Q: The target is a Corynebacterium phosphopantetheine-binding protein, or possibly one domain of it: MTEENAVNNHTNEPQLTRESMKAGVGKIMNIPADQVEENESLVDQGLDSLRLVTLIEEWRTDGADIDFHAFLEADTLNEWYELLHI

The starting binder is an antibody Fv: VH: QVQLVQSGAEVRKPGASVKVSCKASGDGFGIHIFSWVRQAPGQGLEWMGSILPIVDVTAYAQKFQGRVTITADESTSTAYMELSSLRSEDTAIYYCARDGGLRSPLGSWGKGTLVTVSS VL: DIQMTQSPSTLSASIGDRVTITCRASEGIKNRLAWYQQKPGKAPKLLIYKASTLQSGAPSRFSGSGSGTDFTLTISSLQPDDFATYYCQQAASLTGTFGGGTKLEIK

Here is the predicted structure of the unmutated complex.
């Protein structure tokens, strides 16, 4: 009973994936997702403070559990994946 | 170019509190990081804490944890620093400063606010 | 909090000298290091950020180098306007510990 309920609780949570996050970065920077480099500095690729905060807030509003302090310190999209364990 | 206008000099007795304001004149108040840095007479720069107003995220130096409160009001584009339980060694110039963008630290500085703590 | 150890605390030099000031972080901070100049009675002024990027308007005789824990500010040919106190800062997004400062004096 309780184990099935715990498993079912996870099926309704919004989920960020590497694909959706990479696409989000591409969209906010107005470039195709496949041109977003996952191991390069997001700042050097053109992600400024406004775009960064806008993107993180969109994901938090969609229900993602994002630690802003940790995300602000990360340099790359791969580091964001690590913070989210994806 | 942002201009940071700080409130005027303050005189306080030991044990009191002081609240210093920093009004930003430029765009994008909420998405910039505002920092408070103090400098006692003849001493170096001392970071006290910072805030990112749009998400109300703060960080404080360990030395000031529990005595300093940093807040921001987006409607007036004003950051605040309140220091409680004042001591004579808190006599200093208190600067506010703003980042110049992500990974571009304190590029804009206020002129400072002198806080004098004396009996 | 990260500790920032700056040396020397005081440096005497002559106009035209090459000057080097060092800063060491207590743990790795990548390139997140800024340098500031401060003259008496004035607010600090940003010179260098990201360890080596010269701030717009700063003189080209200033350069920064280093990564990880060890950082250097260099003035290639000292000018009269350069006699001031210099501070390094660990420049994370929200945290910003300063070094103790280096007072650069004439002679």
């Amino acid at each position: 009973m309780t184990e099935e309920n715990a498993v079912n609780n996870h099926t309704n949570e919004p989920q960020l994936t590497r694909e959706s996050m990479k696409a989000g970065v591409g969209k906010i920077m107005n470039i195709p997702a496949d041109q977003v480099e996952e191991n390069e500095s997001l700042v050097d690729q053109g992600l400024d403070s406004l775009r960064l905060v806008t993107l993180i807030e969109e994901w938090r509003t969609d229900g993602a559990d994002i630690d802003f302090h940790a995300f602000l310190e990360a340099d790359t999209l791969n580091e964001w994946y690590e913070l989210l364990h994806i | 170019q942002v201009q940071l206008v700080q409130s005027g000099a303050e005189v306080r007795k030991p044990g009191a509190s002081v609240k210093v304001s920093c009004k930003a004149s430029g765009d994008g108040f909420g998405i910039h990081i505002f920092s408070w840095v103090r400098q006692a007479p003849g001493q170096g720069l001392e970071w006290m804490g910072s805030i990112l107003p749009i998400v109300d995220v703060t960080a404080y130096a360990q030395k000031f944890q529990g005595r300093v409160t940093i807040t921001a009001d987006e409607s007036t584009s004003t950051a605040y620093m309140e220091l409680s339980s004042l001591r004579s060694e808190d006599t200093a110039i208190y600067y506010c400063a703003r980042d110049g963008g992500l990974r571009s630290p304190l590029g804009s500085w206020g002129k400072g606010t002198l806080v004098t703590v004396s009996s | 909090d990260i500790q920032m150890t700056q040396s020397p605390s005081t440096l005497s030099a002559s106009i035209g000298d090459r000057v080097t000031i060092t800063c060491r972080a207590s743990e790795g901070i990548k390139n997140r290091l800024a340098w500031y100049q401060q003259k008496p009675g004035k607010a600090p002024k940003l010179l260098i950020y990201k360890a080596s990027t010269l701030q717009s308007g700063a003189p080209s005789r200033f350069s920064g180098s280093g990564s990880g824990t060890d950082f250097t500010l260099t003035i290639s040919s000292l000018q009269p306007d350069d006699f001031a106190t210099y501070y390094c800062q660990q420049a994370a997004s929200l945290t910003g510990t300063f070094g103790g400062g280096t007072k650069l004096e004439i002679k």

Where do they meet?

A: At a mostly helical site. The target offers hydrophobic Val43, Leu50, Leu52, Val53, Phe68 and Leu72 alongside acidic Asp44, Glu73, Asp75 and Glu79. All structures and binding changes here are computed, not measured. Binder residues are marked heavy or light and numbered sequentially along each chain; the rest are the target's.

Q: Heavy Leu102 in CDR-H3 packs against target Val43 and Leu52, and light Lys50 in CDR-L2 pairs with Asp44. Would heavy L102I with light K50Y change binding?

A: Yes, it is predicted to weaken. The model finds no reliable pose, but tyrosine cannot keep the salt bridge, and isoleucine's branching may fit poorly.

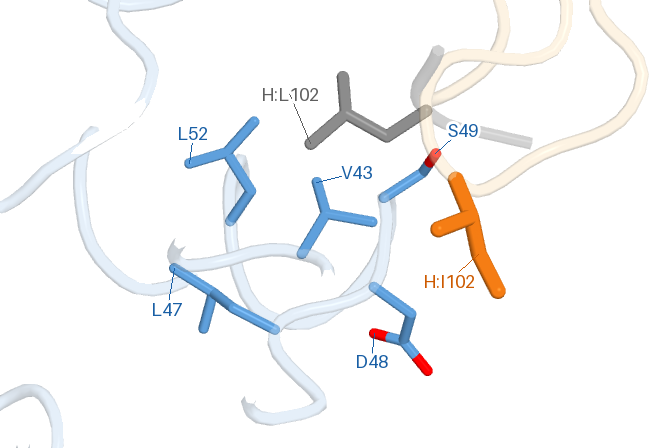
Heavy L102I near target Val43 and Leu52, with the old side chain gray, the new one orange and target residues blue. In every panel, a dashed line is a polar contact in that particular model; the discussion ignores those that don't recur across predictions.

Q: Light Arg32 in CDR-L1 pairs with target Glu73 and Asp75, while light Ser93 in CDR-L3 hydrogen-bonds to the backbone of Leu72. Do light R32N and S93Y improve affinity?

A: No, predicted affinity drops, and the pose is uncertain. Asparagine may be too short to reach the acids, or tyrosine too bulky for serine's place.

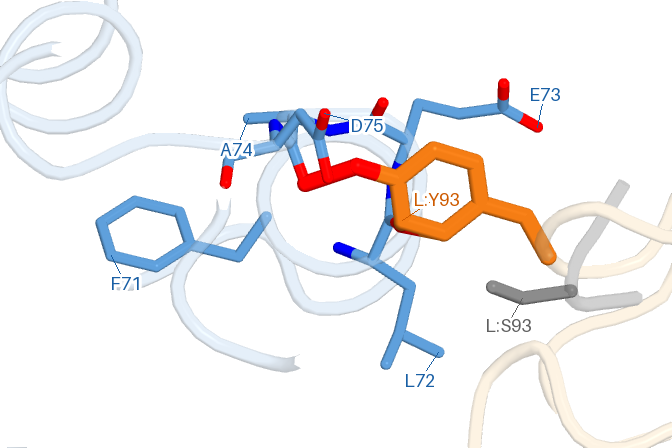
Light S93Y beside target Leu72 and Glu73.

Q: In CDR-H2, heavy Leu52 touches target Leu72, and heavy Val57 touches Phe68 and His69. My budget covers only improvements. Does heavy L52F with V57K qualify?

A: It doesn't; computed binding goes down. No dependable pose emerges, though extra bulk or a charge could disturb this largely hydrophobic patch.

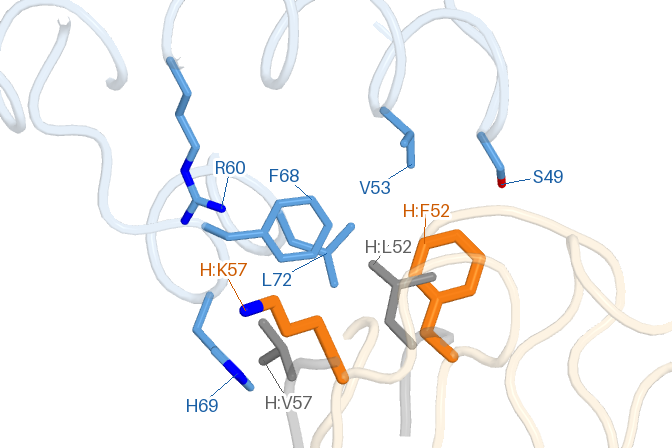
Heavy L52F and V57K near target Phe68, His69 and Leu72.

Q: Heavy Gly101 grazes target Ser49, and light Lys30 forms salt bridges with Asp75 and Glu79. What is the verdict on heavy G101N with light K30Y?

A: A major predicted hindrance, with no trustworthy pose. Tyrosine gives up the charge facing those acids, and CDR-H3 may need glycine's flexibility.

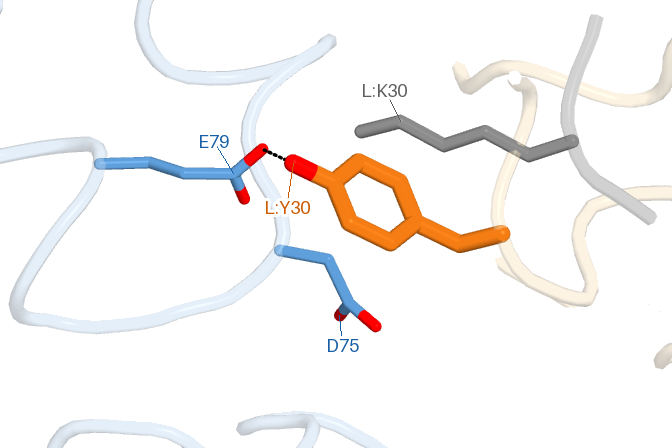
Light K30Y beside target Asp75 and Glu79.

Q: Heavy L102K replaces the leucine against target Val43 and Leu52, and light R32Y the arginine against Glu73 and Asp75. Does this mutant bind more tightly?

A: No, far less tightly in the prediction. The pose is unresolved. Burying lysine among hydrophobic residues could be costly, but the mutations aren't separated.

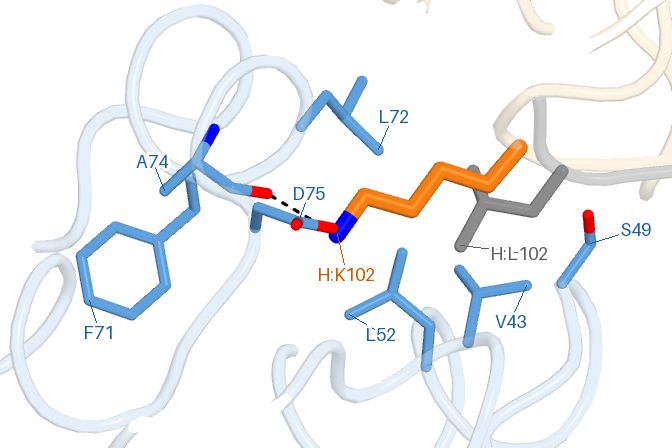
Heavy L102K among target Val43, Ser49 and Leu52.

Q: Light Ser93 contacts target Leu72 and Glu73, and light Leu94 rests on His69 and Leu72. Would light S93I with L94I bind any differently?

A: Yes, more weakly, as modelled. Light Ile93 still packs there but loses the hydrogen bond to Leu72, and light Ile94 leaves Leu72 while bonding to Glu73 through its backbone. Two branched residues may suit this loop poorly.

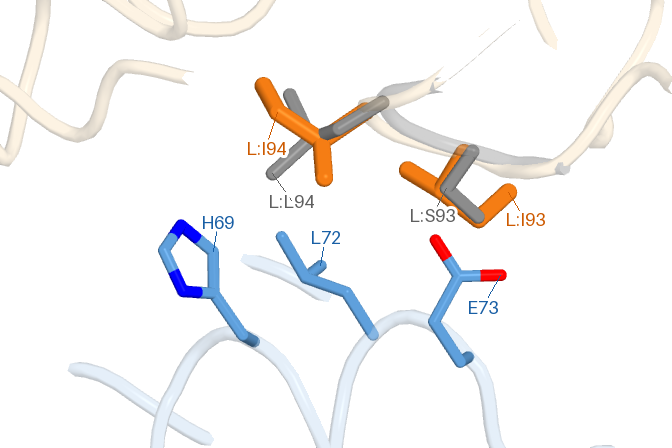
Light S93I and L94I against target His69, Leu72 and Glu73.

Q: Light Arg32 pairs with target Glu73 and Asp75, while light Ala92 only brushes Glu73. Do light R32Y and A92H improve affinity?

A: Yes, predicted affinity improves, making this the current lead. Both new side chains hydrogen-bond to Asp75, and the histidine also packs on Glu73 and bonds to its backbone. That seems to outweigh losing arginine's salt bridges and light Ser93's hydrogen bonds. It also points to heavy L102K as the earlier problem.

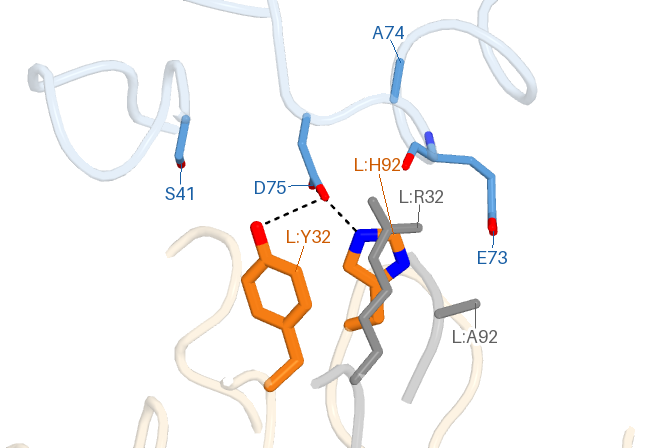
Light R32Y and A92H around target Glu73 and Asp75.

Q: Heavy Ile31 in CDR-H1 touches target Leu50, and heavy Leu102 now covers Val43, Asp48, Ser49 and Leu52. Is heavy I31L with L102I worth the budget?

A: No, computed binding falls below the current lead's. Heavy Leu31 keeps Leu50, but heavy Ile102 trades Val43, Asp48 and Leu52 for Leu72, and two light-chain links to Asp75 vanish. Leucine's shape probably fits that hollow better.

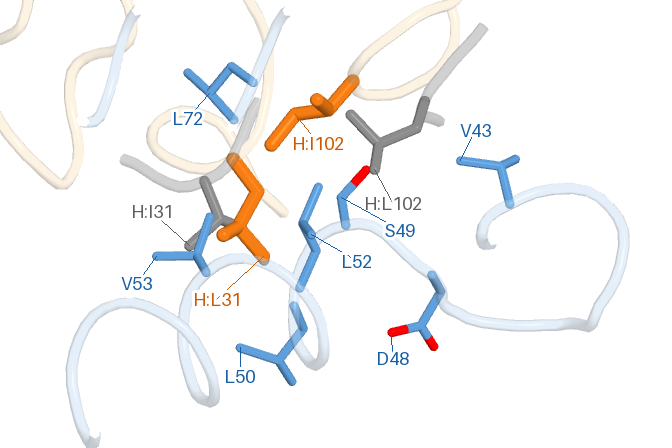
Heavy I31L and L102I near target Val43, Leu50, Leu52 and Leu72.

Q: Heavy Gly100 has no lasting contact. Heavy Arg103 touches target Val43, bonds to the backbone of Leu72 and Ala74, and pairs with Asp75. Are heavy G100L and R103K a help or a hindrance?

A: A predicted help, and both join the current lead. Lysine keeps those contacts and adds a bond to Glu73's backbone, while heavy Leu102 trades Ser49 for Leu47. Heavy Leu100 makes no steady contact, so any contribution may come through loop shape.

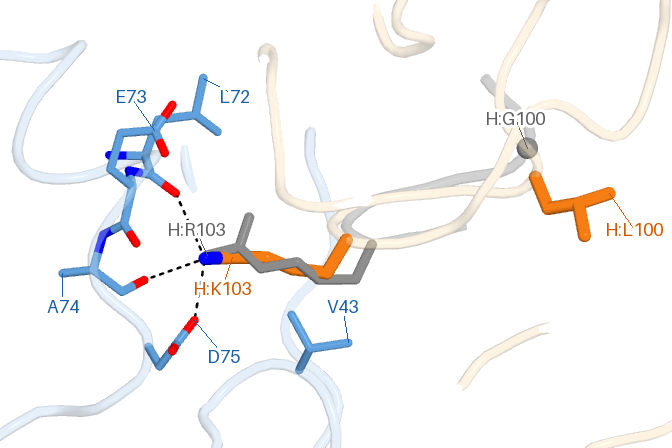
Heavy G100L and R103K with target Leu72, Glu73, Ala74 and Asp75.

Q: Heavy Ala59 skims target His69, and light Tyr32 packs on and hydrogen-bonds to Asp75. Does heavy A59P with light Y32F bind more tightly?

A: No, it is expected to bind less tightly. Phenylalanine keeps the packing but lacks the hydroxyl for that bond. Proline still only skims His69, yet heavy Val57 loses Phe68 and His69, so a shifted CDR-H2 may also matter.

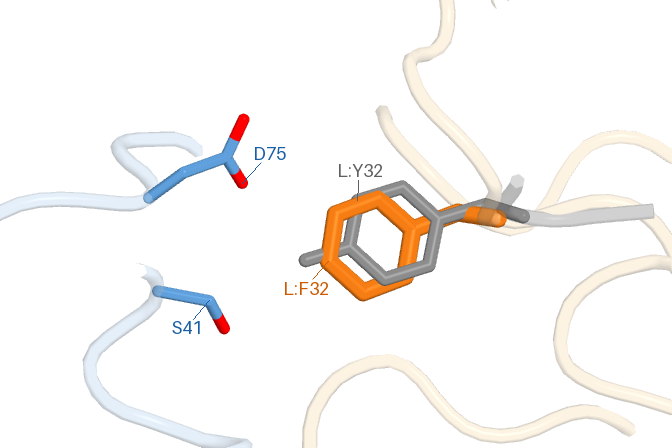
Light Y32F beside target Ser41 and Asp75.

Q: Heavy Ile54 packs on target Val53, and heavy Val57 on Phe68 and His69. Would heavy I54V with V57I make a difference?

A: Essentially none is predicted, so the current lead stays. Both keep their partners, suggesting that these spots tolerate small changes in hydrophobic size.

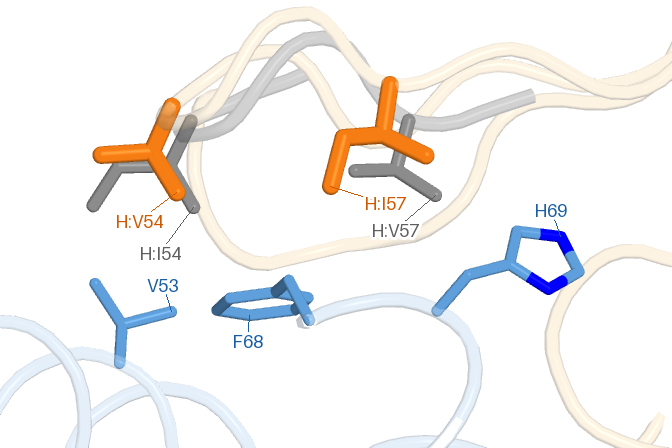
Heavy I54V and V57I against target Val53, Phe68 and His69.

Q: Neither heavy Gly30 nor heavy Asp99 steadily touches the target. Do heavy G30S and D99N improve affinity?

A: Yes, modelled affinity improves, and this becomes the current lead. The contacts don't explain it: neither new residue engages the target, and heavy Lys103 trades its salt bridge and two hydrogen bonds for packing on Asp75. Removing a negative charge near an acidic target might help.

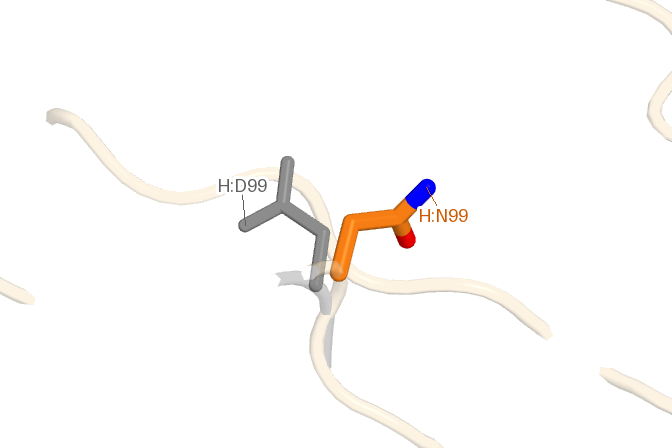
Heavy D99N, with no target residue close enough to be drawn.

Q: Light Lys30 pairs with target Asp75 and Glu79, and light Tyr32 now bonds to Ser41 and Asp75. Does light K30V with Y32D qualify for my budget?

A: It doesn't; predicted binding goes down. Both positions lose contact, although heavy Lys103 regains its salt bridge. Valine cannot pair with acids, and aspartate probably repels them.

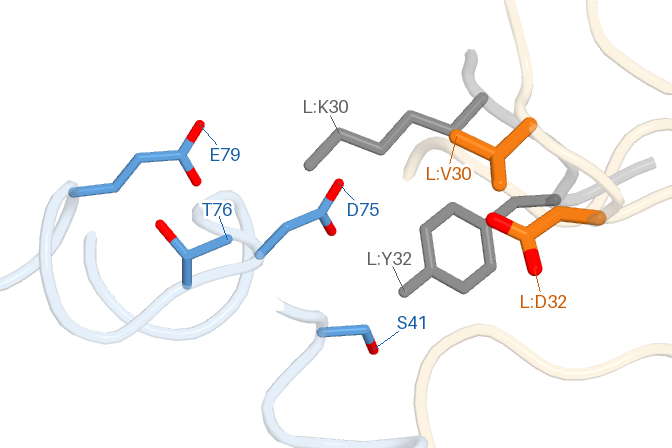
Light K30V and Y32D near target Ser41, Asp75 and Glu79.

Q: Heavy Val57 lies against target Phe68 and His69, while heavy Ser104 has no stable contact. What is the verdict on heavy V57S with S104G?

A: A large hindrance in the model. Heavy Ser57 keeps Phe68 but loses His69. A small polar residue probably covers the patch poorly, and glycine may loosen CDR-H3.

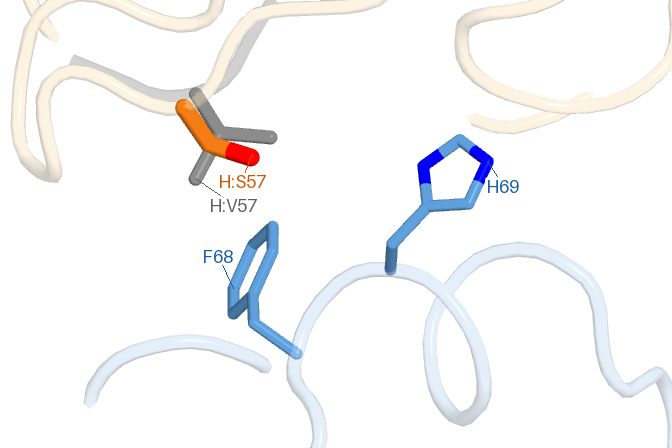
Heavy V57S beside target Phe68 and His69.

Q: Heavy Ile54 now barely reaches target Leu50 and Val53, and light Tyr32 holds Ser41 and Asp75. Does heavy I54F with light Y32N bind more tightly?

A: No, far less tightly by prediction. Phenylalanine packs on Val53 and Glu57, but asparagine makes no steady contact, and heavy Ile31, Val55 and Leu102 each lose one. The new ring may displace its neighbors while asparagine falls short of Asp75.

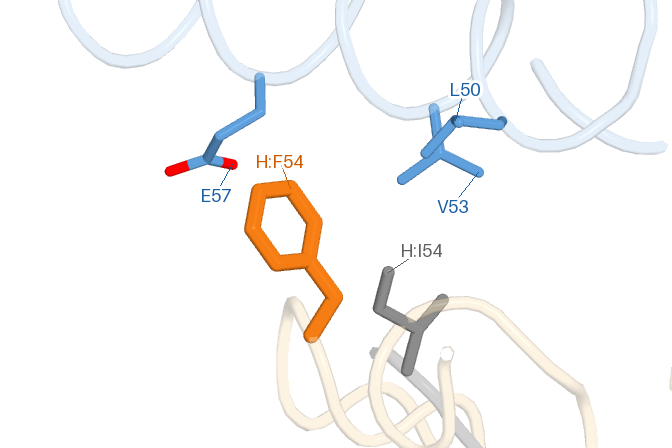
Heavy I54F near target Leu50, Val53 and Glu57.

Q: Which design is best overall?

A: The one with heavy G30S, D99N, G100L and R103K plus light R32Y and A92H: VH: QVQLVQSGAEVRKPGASVKVSCKASGDGFSIHIFSWVRQAPGQGLEWMGSILPIVDVTAYAQKFQGRVTITADESTSTAYMELSSLRSEDTAIYYCARNLGLKSPLGSWGKGTLVTVSS VL: DIQMTQSPSTLSASIGDRVTITCRASEGIKNYLAWYQQKPGKAPKLLIYKASTLQSGAPSRFSGSGSGTDFTLTISSLQPDDFATYYCQQAHSLTGTFGGGTKLEIK

It is predicted to bind far better than the start, with moderate confidence in its interface.

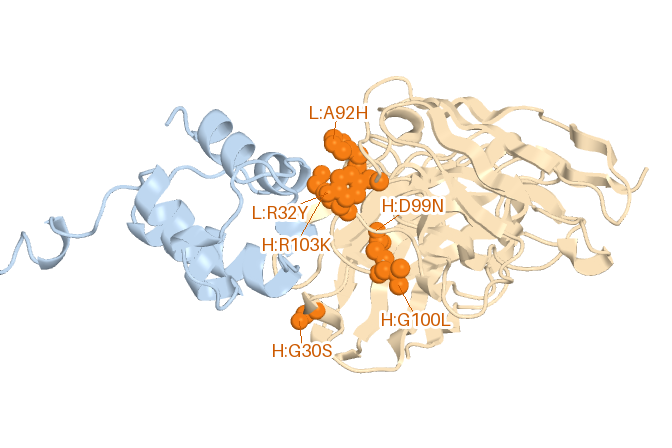
The final complex, with the target pale blue, the binder pale orange and side chains that differ from the start as orange spheres.

Q: What does this target want from a binder?

A: The predictions favor hydrophobic packing beside a polar grip on the acids. Heavy 102 suits leucine, against target Val43, Leu47 and Leu52. Heavy 55 and 57 cover Val53, Phe68 and His69 with small aliphatic side chains, and light Leu94 covers His69, Leu72 and Glu73. Facing Asp75 and Glu79, the favored arrangement is lysine at light 30 and tyrosine at light 32, with lysine at heavy 103 nearby and light Lys50 paired with Asp44.

Mutations came in pairs, so individual effects remain inferences. Still, the predictions argue against isoleucine or lysine at heavy 102, polar residues at heavy 57, aromatic bulk at heavy 52 or 54, short or acidic side chains at light 32, and losing the charge at light 30.